The binder covers a patch of strands and loops on UPF0125 protein bbp_234, from Buchnera aphidicola subsp. Baizongia pistaciae. A loop bearing a tyrosine and a glycine offers both an aromatic ring and accessible backbone, with charged side chains and further aromatic rings nearby. None of the binders described here has been made or assayed, and their structures and effects on binding are all computed.

The target sequence: MITITIVYFTNKIQHVKKIKLNIGTPVHEALKILQINIKKNNKIGIYGELVSLNHILNNKDRLEIYRPLKINPRELRKQKINRKLK

The starting design, a 94-residue minibinder: SELIERLEKALAGKEIGEAEMDEFLELLANLRIQIARELYGEENGAQRPPSEDAPPEFKALRKAARKLAKLADEDPKAFKREARRVVRELRRAQ

A model of the two together, with the target as the first chain:
């Protein structure tokens, strides 16, 4: 058995859960067990690194379901560049 | 910087147990999220998907957390060594 932390949002409220899974459980199966529905534009990561739905979960993984971006990525780059120049 | 101090305190004991490793991993994730809020704004930062354009120190935190999670299960002594290295790098970057 492995234990993971899963983090997701419902109506802007963050939920954090710890769950036990069988060794070799892929991300998509974990989401099914938790009855977490994701849309195609949601991204999924482990400690901030993007993974696929086929990624095999490891003990102590922090599985994060990201909300779709609301800001154009080019605008975010501009903001970072301006801060660096200061 | 307060999170960095808490990270150091989690490593202060003679041996590192399961609870201390879990606390360190959680604190490190919180630090990453705090940095993301500063970079991308509050609404996006807590759960923003990673970007190819993310600063190197942000990418390093993501990589470090995954490595440490693996070590926590395989080798707690190696976890402690790697965790101390990560904290030194965070202090240097302040």
């Amino acid at each position: 058995m492995i234990t993971i932390t899963i983090v997701y949002f419902t109506n802007k409220i963050q939920h954090v859960k710890k769950i036990k899974l069988n060794i070799g459980t892929p991300v998509h199966e974990a989401l099914k067990i938790l009855q977490i529905n994701i849309k195609k534009n949601n991204k999924i990561g482990i400690y901030g690194e993007l993974v696929s739905l086929n990624h095999i979960l490891n003990n102590k993984d922090r599985l994060e379901i990201y909300r779709p971006l609301k800001i154009n990525p080019r605008e975010l780059r501009k903001q970072k560049i301006n801060r660096k120049l200061k | 910087s307060e999170l960095i101090e808490r990270l150091e305190k989690a490593l202060a004991g003679k041996e590192i147990g399961e609870a201390e490793m879990d606390e360190f991993l959680e604190l490190l994730a919180n630090l990453r999220i705090q940095i993301a809020r500063e970079l991308y704004g509050e609404e996006n930062g807590a759960q923003r998907p990673p970007s190819e354009d993310a600063p190197p120190e942000f990418k390093a935190l993501r990589k470090a957390a995954r490595k440490l999670a693996k070590l926590a299960d395989e080798d707690p002594k190696a976890f402690k060594r790697e965790a101390r290295r990560v904290v030194r790098e965070l202090r240097r970057a302040q």

The binder's second and third helices meet the target around Y47 and K60, while the loop connecting them lies across target F9, Y66 and L69. Each step mutates the working design, the highest-ranking sequence so far.

The first step combines R to N at position 48 with A to E at position 65. The arginine, in the binder's loop, rests against target L69, and the alanine, in the third helix, against target Y47. The pair ranks lower and is dropped. In a shifted pose, N48 hydrogen-bonds to target Y66 and the G48 backbone, and E65 stays against Y47, but binder R32 loses its hydrogen bond to the Y47 backbone. The new polar contacts may not repay the rearrangement, though neither mutation can be blamed alone.

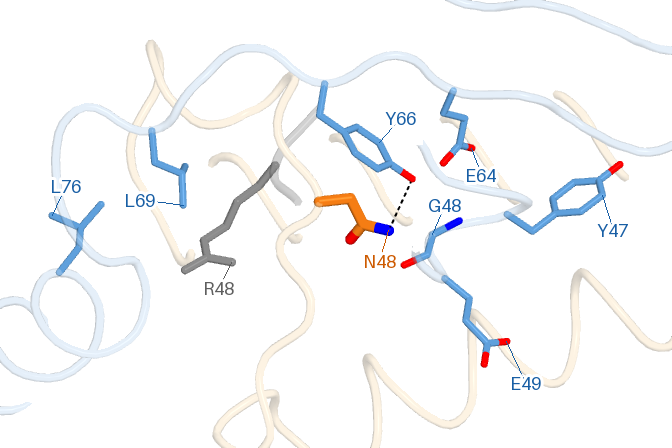
R to N at position 48, with the old side chain in gray, the new one in orange and target residues, including G48, Y66 and L69, in blue. In every panel, a dashed line is a polar contact in that particular model; the text counts only contacts that most of the models share.

Next, Q to G at position 47 removes a loop side chain that lies against target F9. The ranking is essentially unchanged, and the glutamine stays. Glycine only grazes target F9, Y66 and R67, while contacts form elsewhere with target K70 and L85, perhaps offsetting the loss.

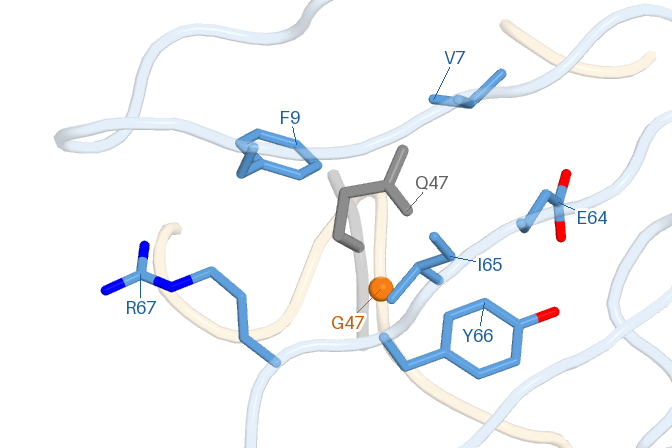
Q to G at position 47, beside target F9, Y66 and R67.

The third step pairs N to M at position 44, a loop residue that just reaches target K70, with A to F at position 65, against target Y47. Together they are predicted to diminish binding, and neither is kept. The methionine meets target P73 and R74, and the phenylalanine spreads over target Y47, K60 and R62. Both steps that enlarge position 65 shift the pose, which suggests limited room there, although each includes a second mutation.

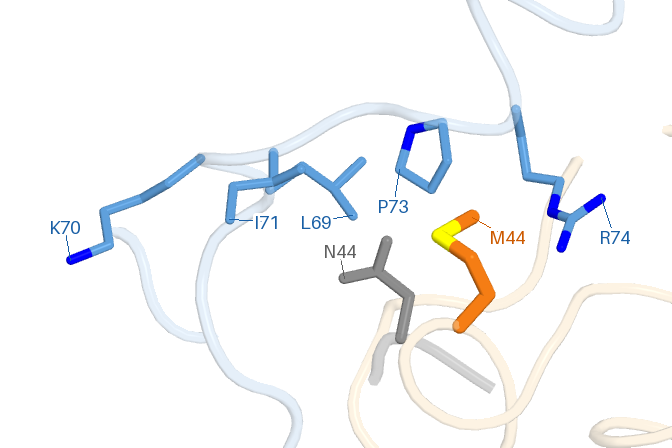
N to M at position 44, near target K70, P73 and R74.

In the second helix, A to V at position 29 enlarges a residue that touches target R62. This variant ranks higher and becomes the working design. Valine keeps that contact and also reaches target Y47. Its branched, nonpolar side chain probably fills space beside the ring, enough to outweigh the loss of the hydrogen bond from binder R32 to the Y47 backbone.

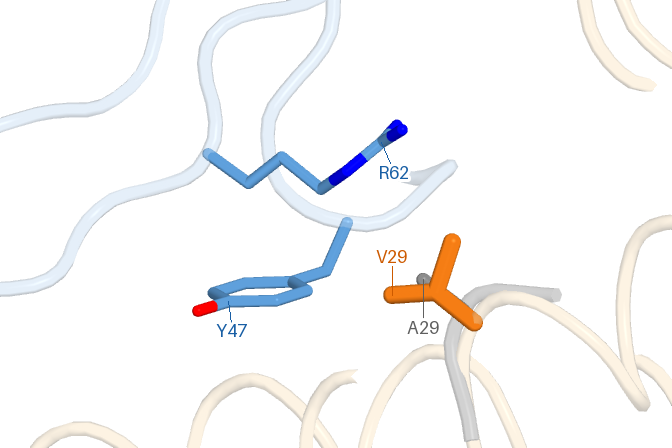
A to V at position 29, with target Y47 and R62.

Back in the loop, R to Y at position 48 replaces the arginine lying on target L69. Predicted binding holds level, so the mutation is set aside. The tyrosine stretches along target R67, P68 and L69, but this broader contact apparently brings no net advantage by itself.

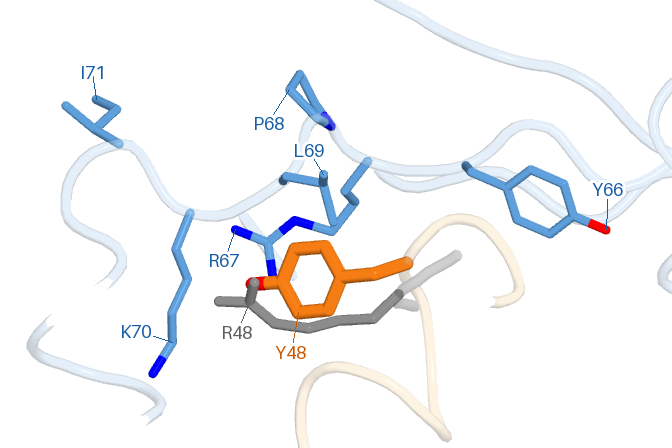
R to Y at position 48, alongside target R67, P68 and L69.

The sixth step, A to E at position 46, puts a charge on a loop residue that only brushes target F9. The result probably ranks lower, and the working design stands. The glutamate forms a salt bridge with target K43, but the pose shifts and binder R48 leaves target L69. The charge pair may come at the expense of the loop's fit.

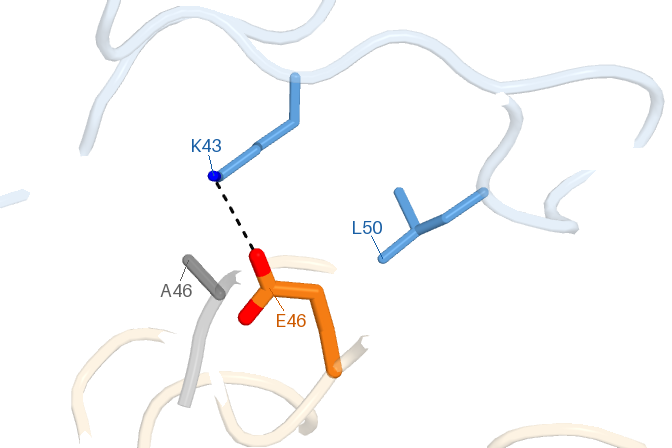
A to E at position 46, with target K43 and L50 and the old binder superimposed on the new pose.

P to L at position 49 exchanges a loop proline that contacts target K43, Y66 and L69. The two versions rank about equally, and proline remains. Leucine retains the K43 and L69 contacts while giving up Y66, suggesting that another nonpolar side chain can serve here.

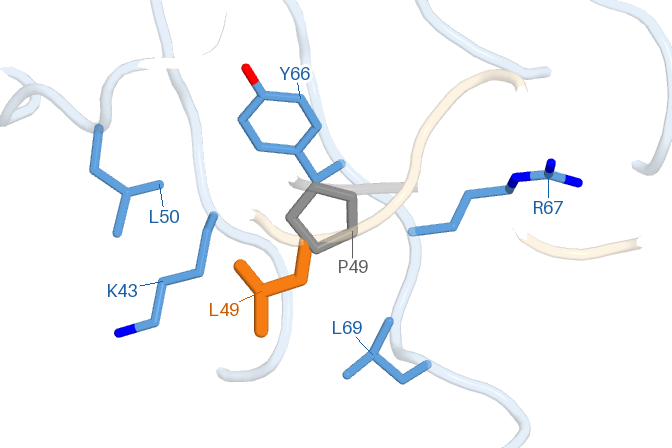
P to L at position 49, among target K43, Y66 and L69.

The neighboring proline sits against target G48, L50 and Y66, and the next mutation is P to T at position 50. It ranks far lower and is discarded. The binder can no longer be placed reliably on the target, so there are no new contacts to interpret. Proline may both supply a compact nonpolar surface and hold the loop in shape.

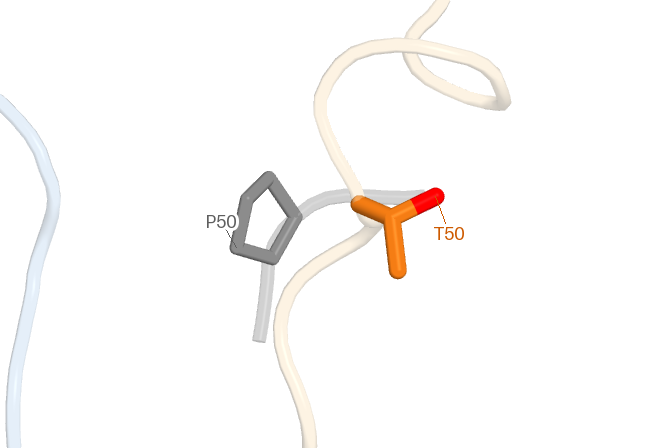
P to T at position 50, with the old binder superimposed on the new pose and no target residue near enough to draw.

The ninth step combines A to E at position 46 and R to Y at position 48, replacing the residues that skim target F9 and lean on target L69. The combination is predicted to boost binding, and both mutations join V29 in the working design. The tyrosine again lies along target R67, P68 and L69. The glutamate now hydrogen-bonds to target Q14 and forms a salt bridge with target R62, despite touching the like-charged E64. Since neither mutation helps alone, a plausible reading is that the tyrosine seats the loop where the glutamate can reach these partners.

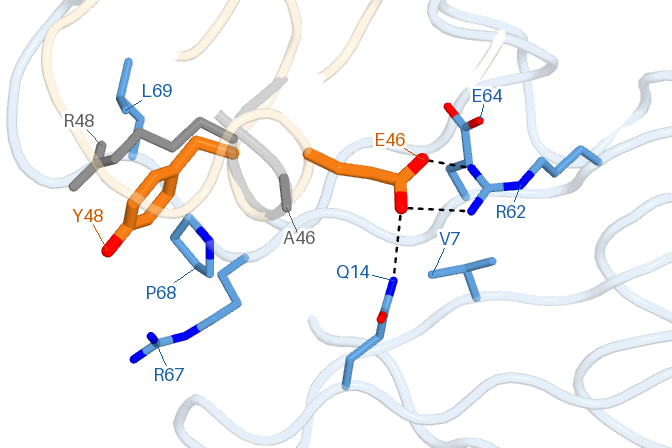
A to E at position 46 and R to Y at position 48, with target Q14, R62, E64, R67, P68 and L69.

P to G at position 50 removes the ring that meets target G48, L50 and Y66. The design ranks lower, so proline is retained. Glycine makes no lasting contact with the target, and binder R32 slips off target Y47. As with threonine, lost packing and a looser backbone are the likely costs.

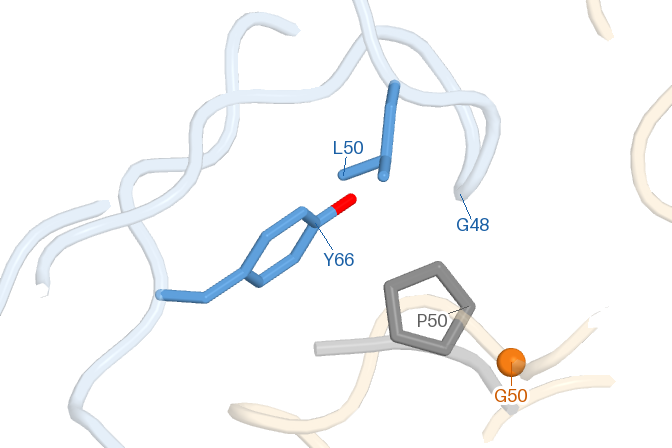
P to G at position 50, facing target G48, L50 and Y66.

P to Q at position 49 introduces a polar side chain where proline now touches target K43 and Y66. This is predicted to diminish binding slightly and is not carried forward. Glutamine keeps both contacts, reaches target L50 and makes a backbone-to-backbone hydrogen bond with target R67. Losses elsewhere, including binder Y48's contact with target P68, may outweigh these gains.

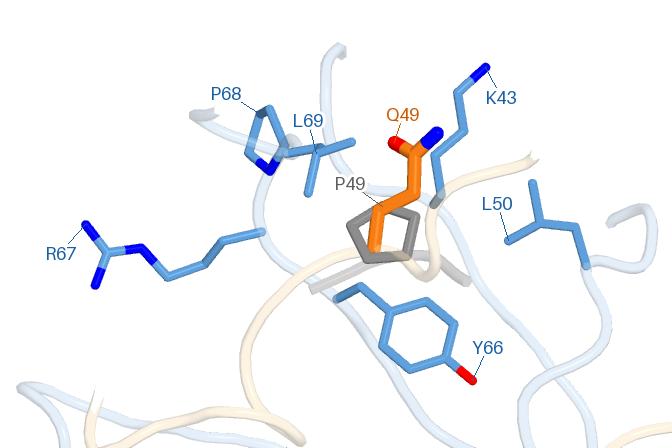
P to Q at position 49, with target K43, L50, Y66 and R67.

P to I at position 49 replaces the same proline, against target K43 and Y66, with a branched hydrocarbon. The ranking hardly moves, and the working design is unchanged. Isoleucine contacts target P73 instead, while binder R37 and E38 gain backbone hydrogen bonds to target K80. The contacts do not readily explain why such different arrangements come out even.

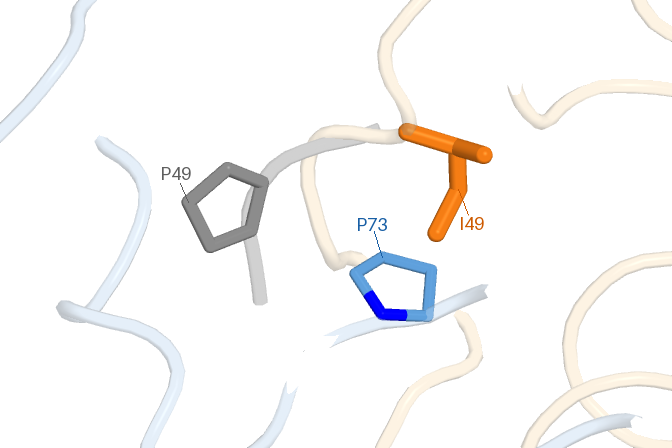
P to I at position 49, with target P73 and the old binder superimposed on the new pose.

In the second helix, Y to L at position 40 alters a residue with only glancing contact to target P73 and R77. Leucine ranks lower, and the tyrosine stays. The new side chain scarcely reaches target L69, while binder E46 loses its hydrogen bond to target Q14 and binder R32 leaves target Y47. The tyrosine may therefore act indirectly, by supporting the adjoining loop.

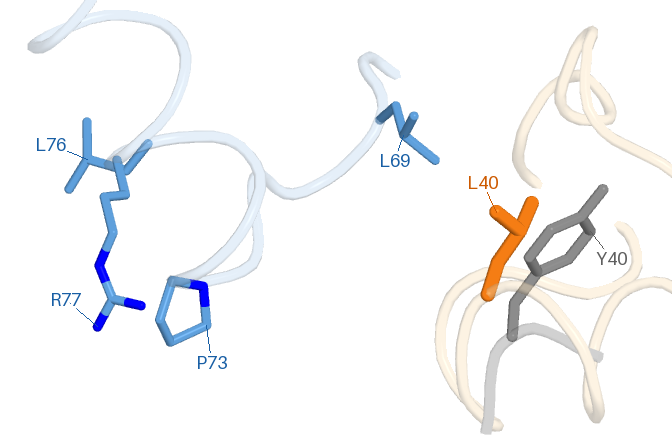
Y to L at position 40, near target L69, P73 and R77.

In the third helix, R to S at position 62 shortens a side chain that lies over target G48 and E49. The mutation is predicted to boost binding and is kept. Serine still touches E49 and adds a hydrogen bond to the backbone of target Y47, and binder R32 regains its own bond to that backbone. A small hydroxyl-bearing residue probably lets the helices settle more snugly around the target's loop.

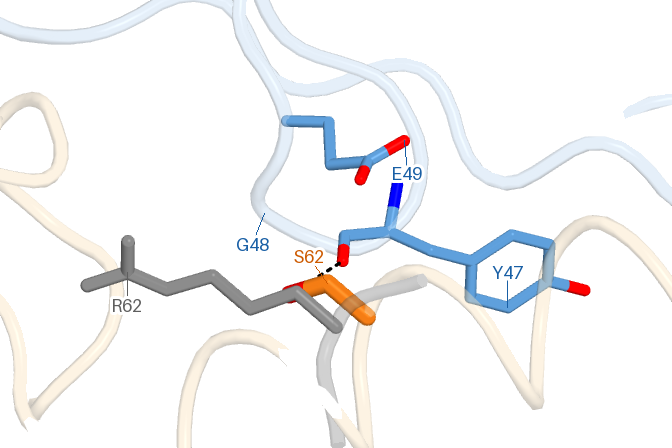
R to S at binder position 62, beside target Y47, G48 and E49.

The best design overall carries V29, E46, Y48 and S62. It ranks far higher than the start, and its interface is predicted with confidence.

Its sequence: SELIERLEKALAGKEIGEAEMDEFLELLVNLRIQIARELYGEENGEQYPPSEDAPPEFKALSKAARKLAKLADEDPKAFKREARRVVRELRRAQ

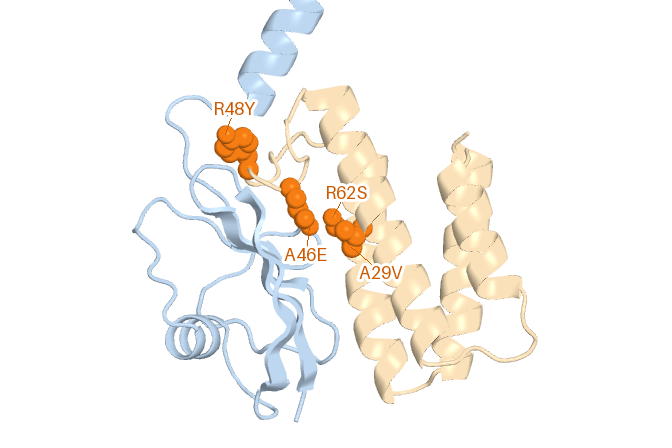
The whole final complex, with the target in pale blue, the binder in pale orange and the side chains that differ from the start as orange spheres.

The predictions favor a binder that fits closely around target Y47 and satisfies its backbone. That means a modest nonpolar side chain at binder position 29 and a small hydrogen-bonding one at 62, alongside R32, which also pairs with target E64. Binder E18 and D22 form salt bridges with target K60, and binder R66 with target E49, though no step mutates these residues or R32.

In the binder's loop, the predictions favor glutamate at 46 together with tyrosine at 48, and proline at 50 against target L50 and Y66. Position 47 tolerates glycine, and position 49 accepts leucine or isoleucine but is slightly less suited to glutamine. They argue against replacing P50, trading Y40 for leucine and, less certainly, enlarging A65 or introducing E46 without Y48.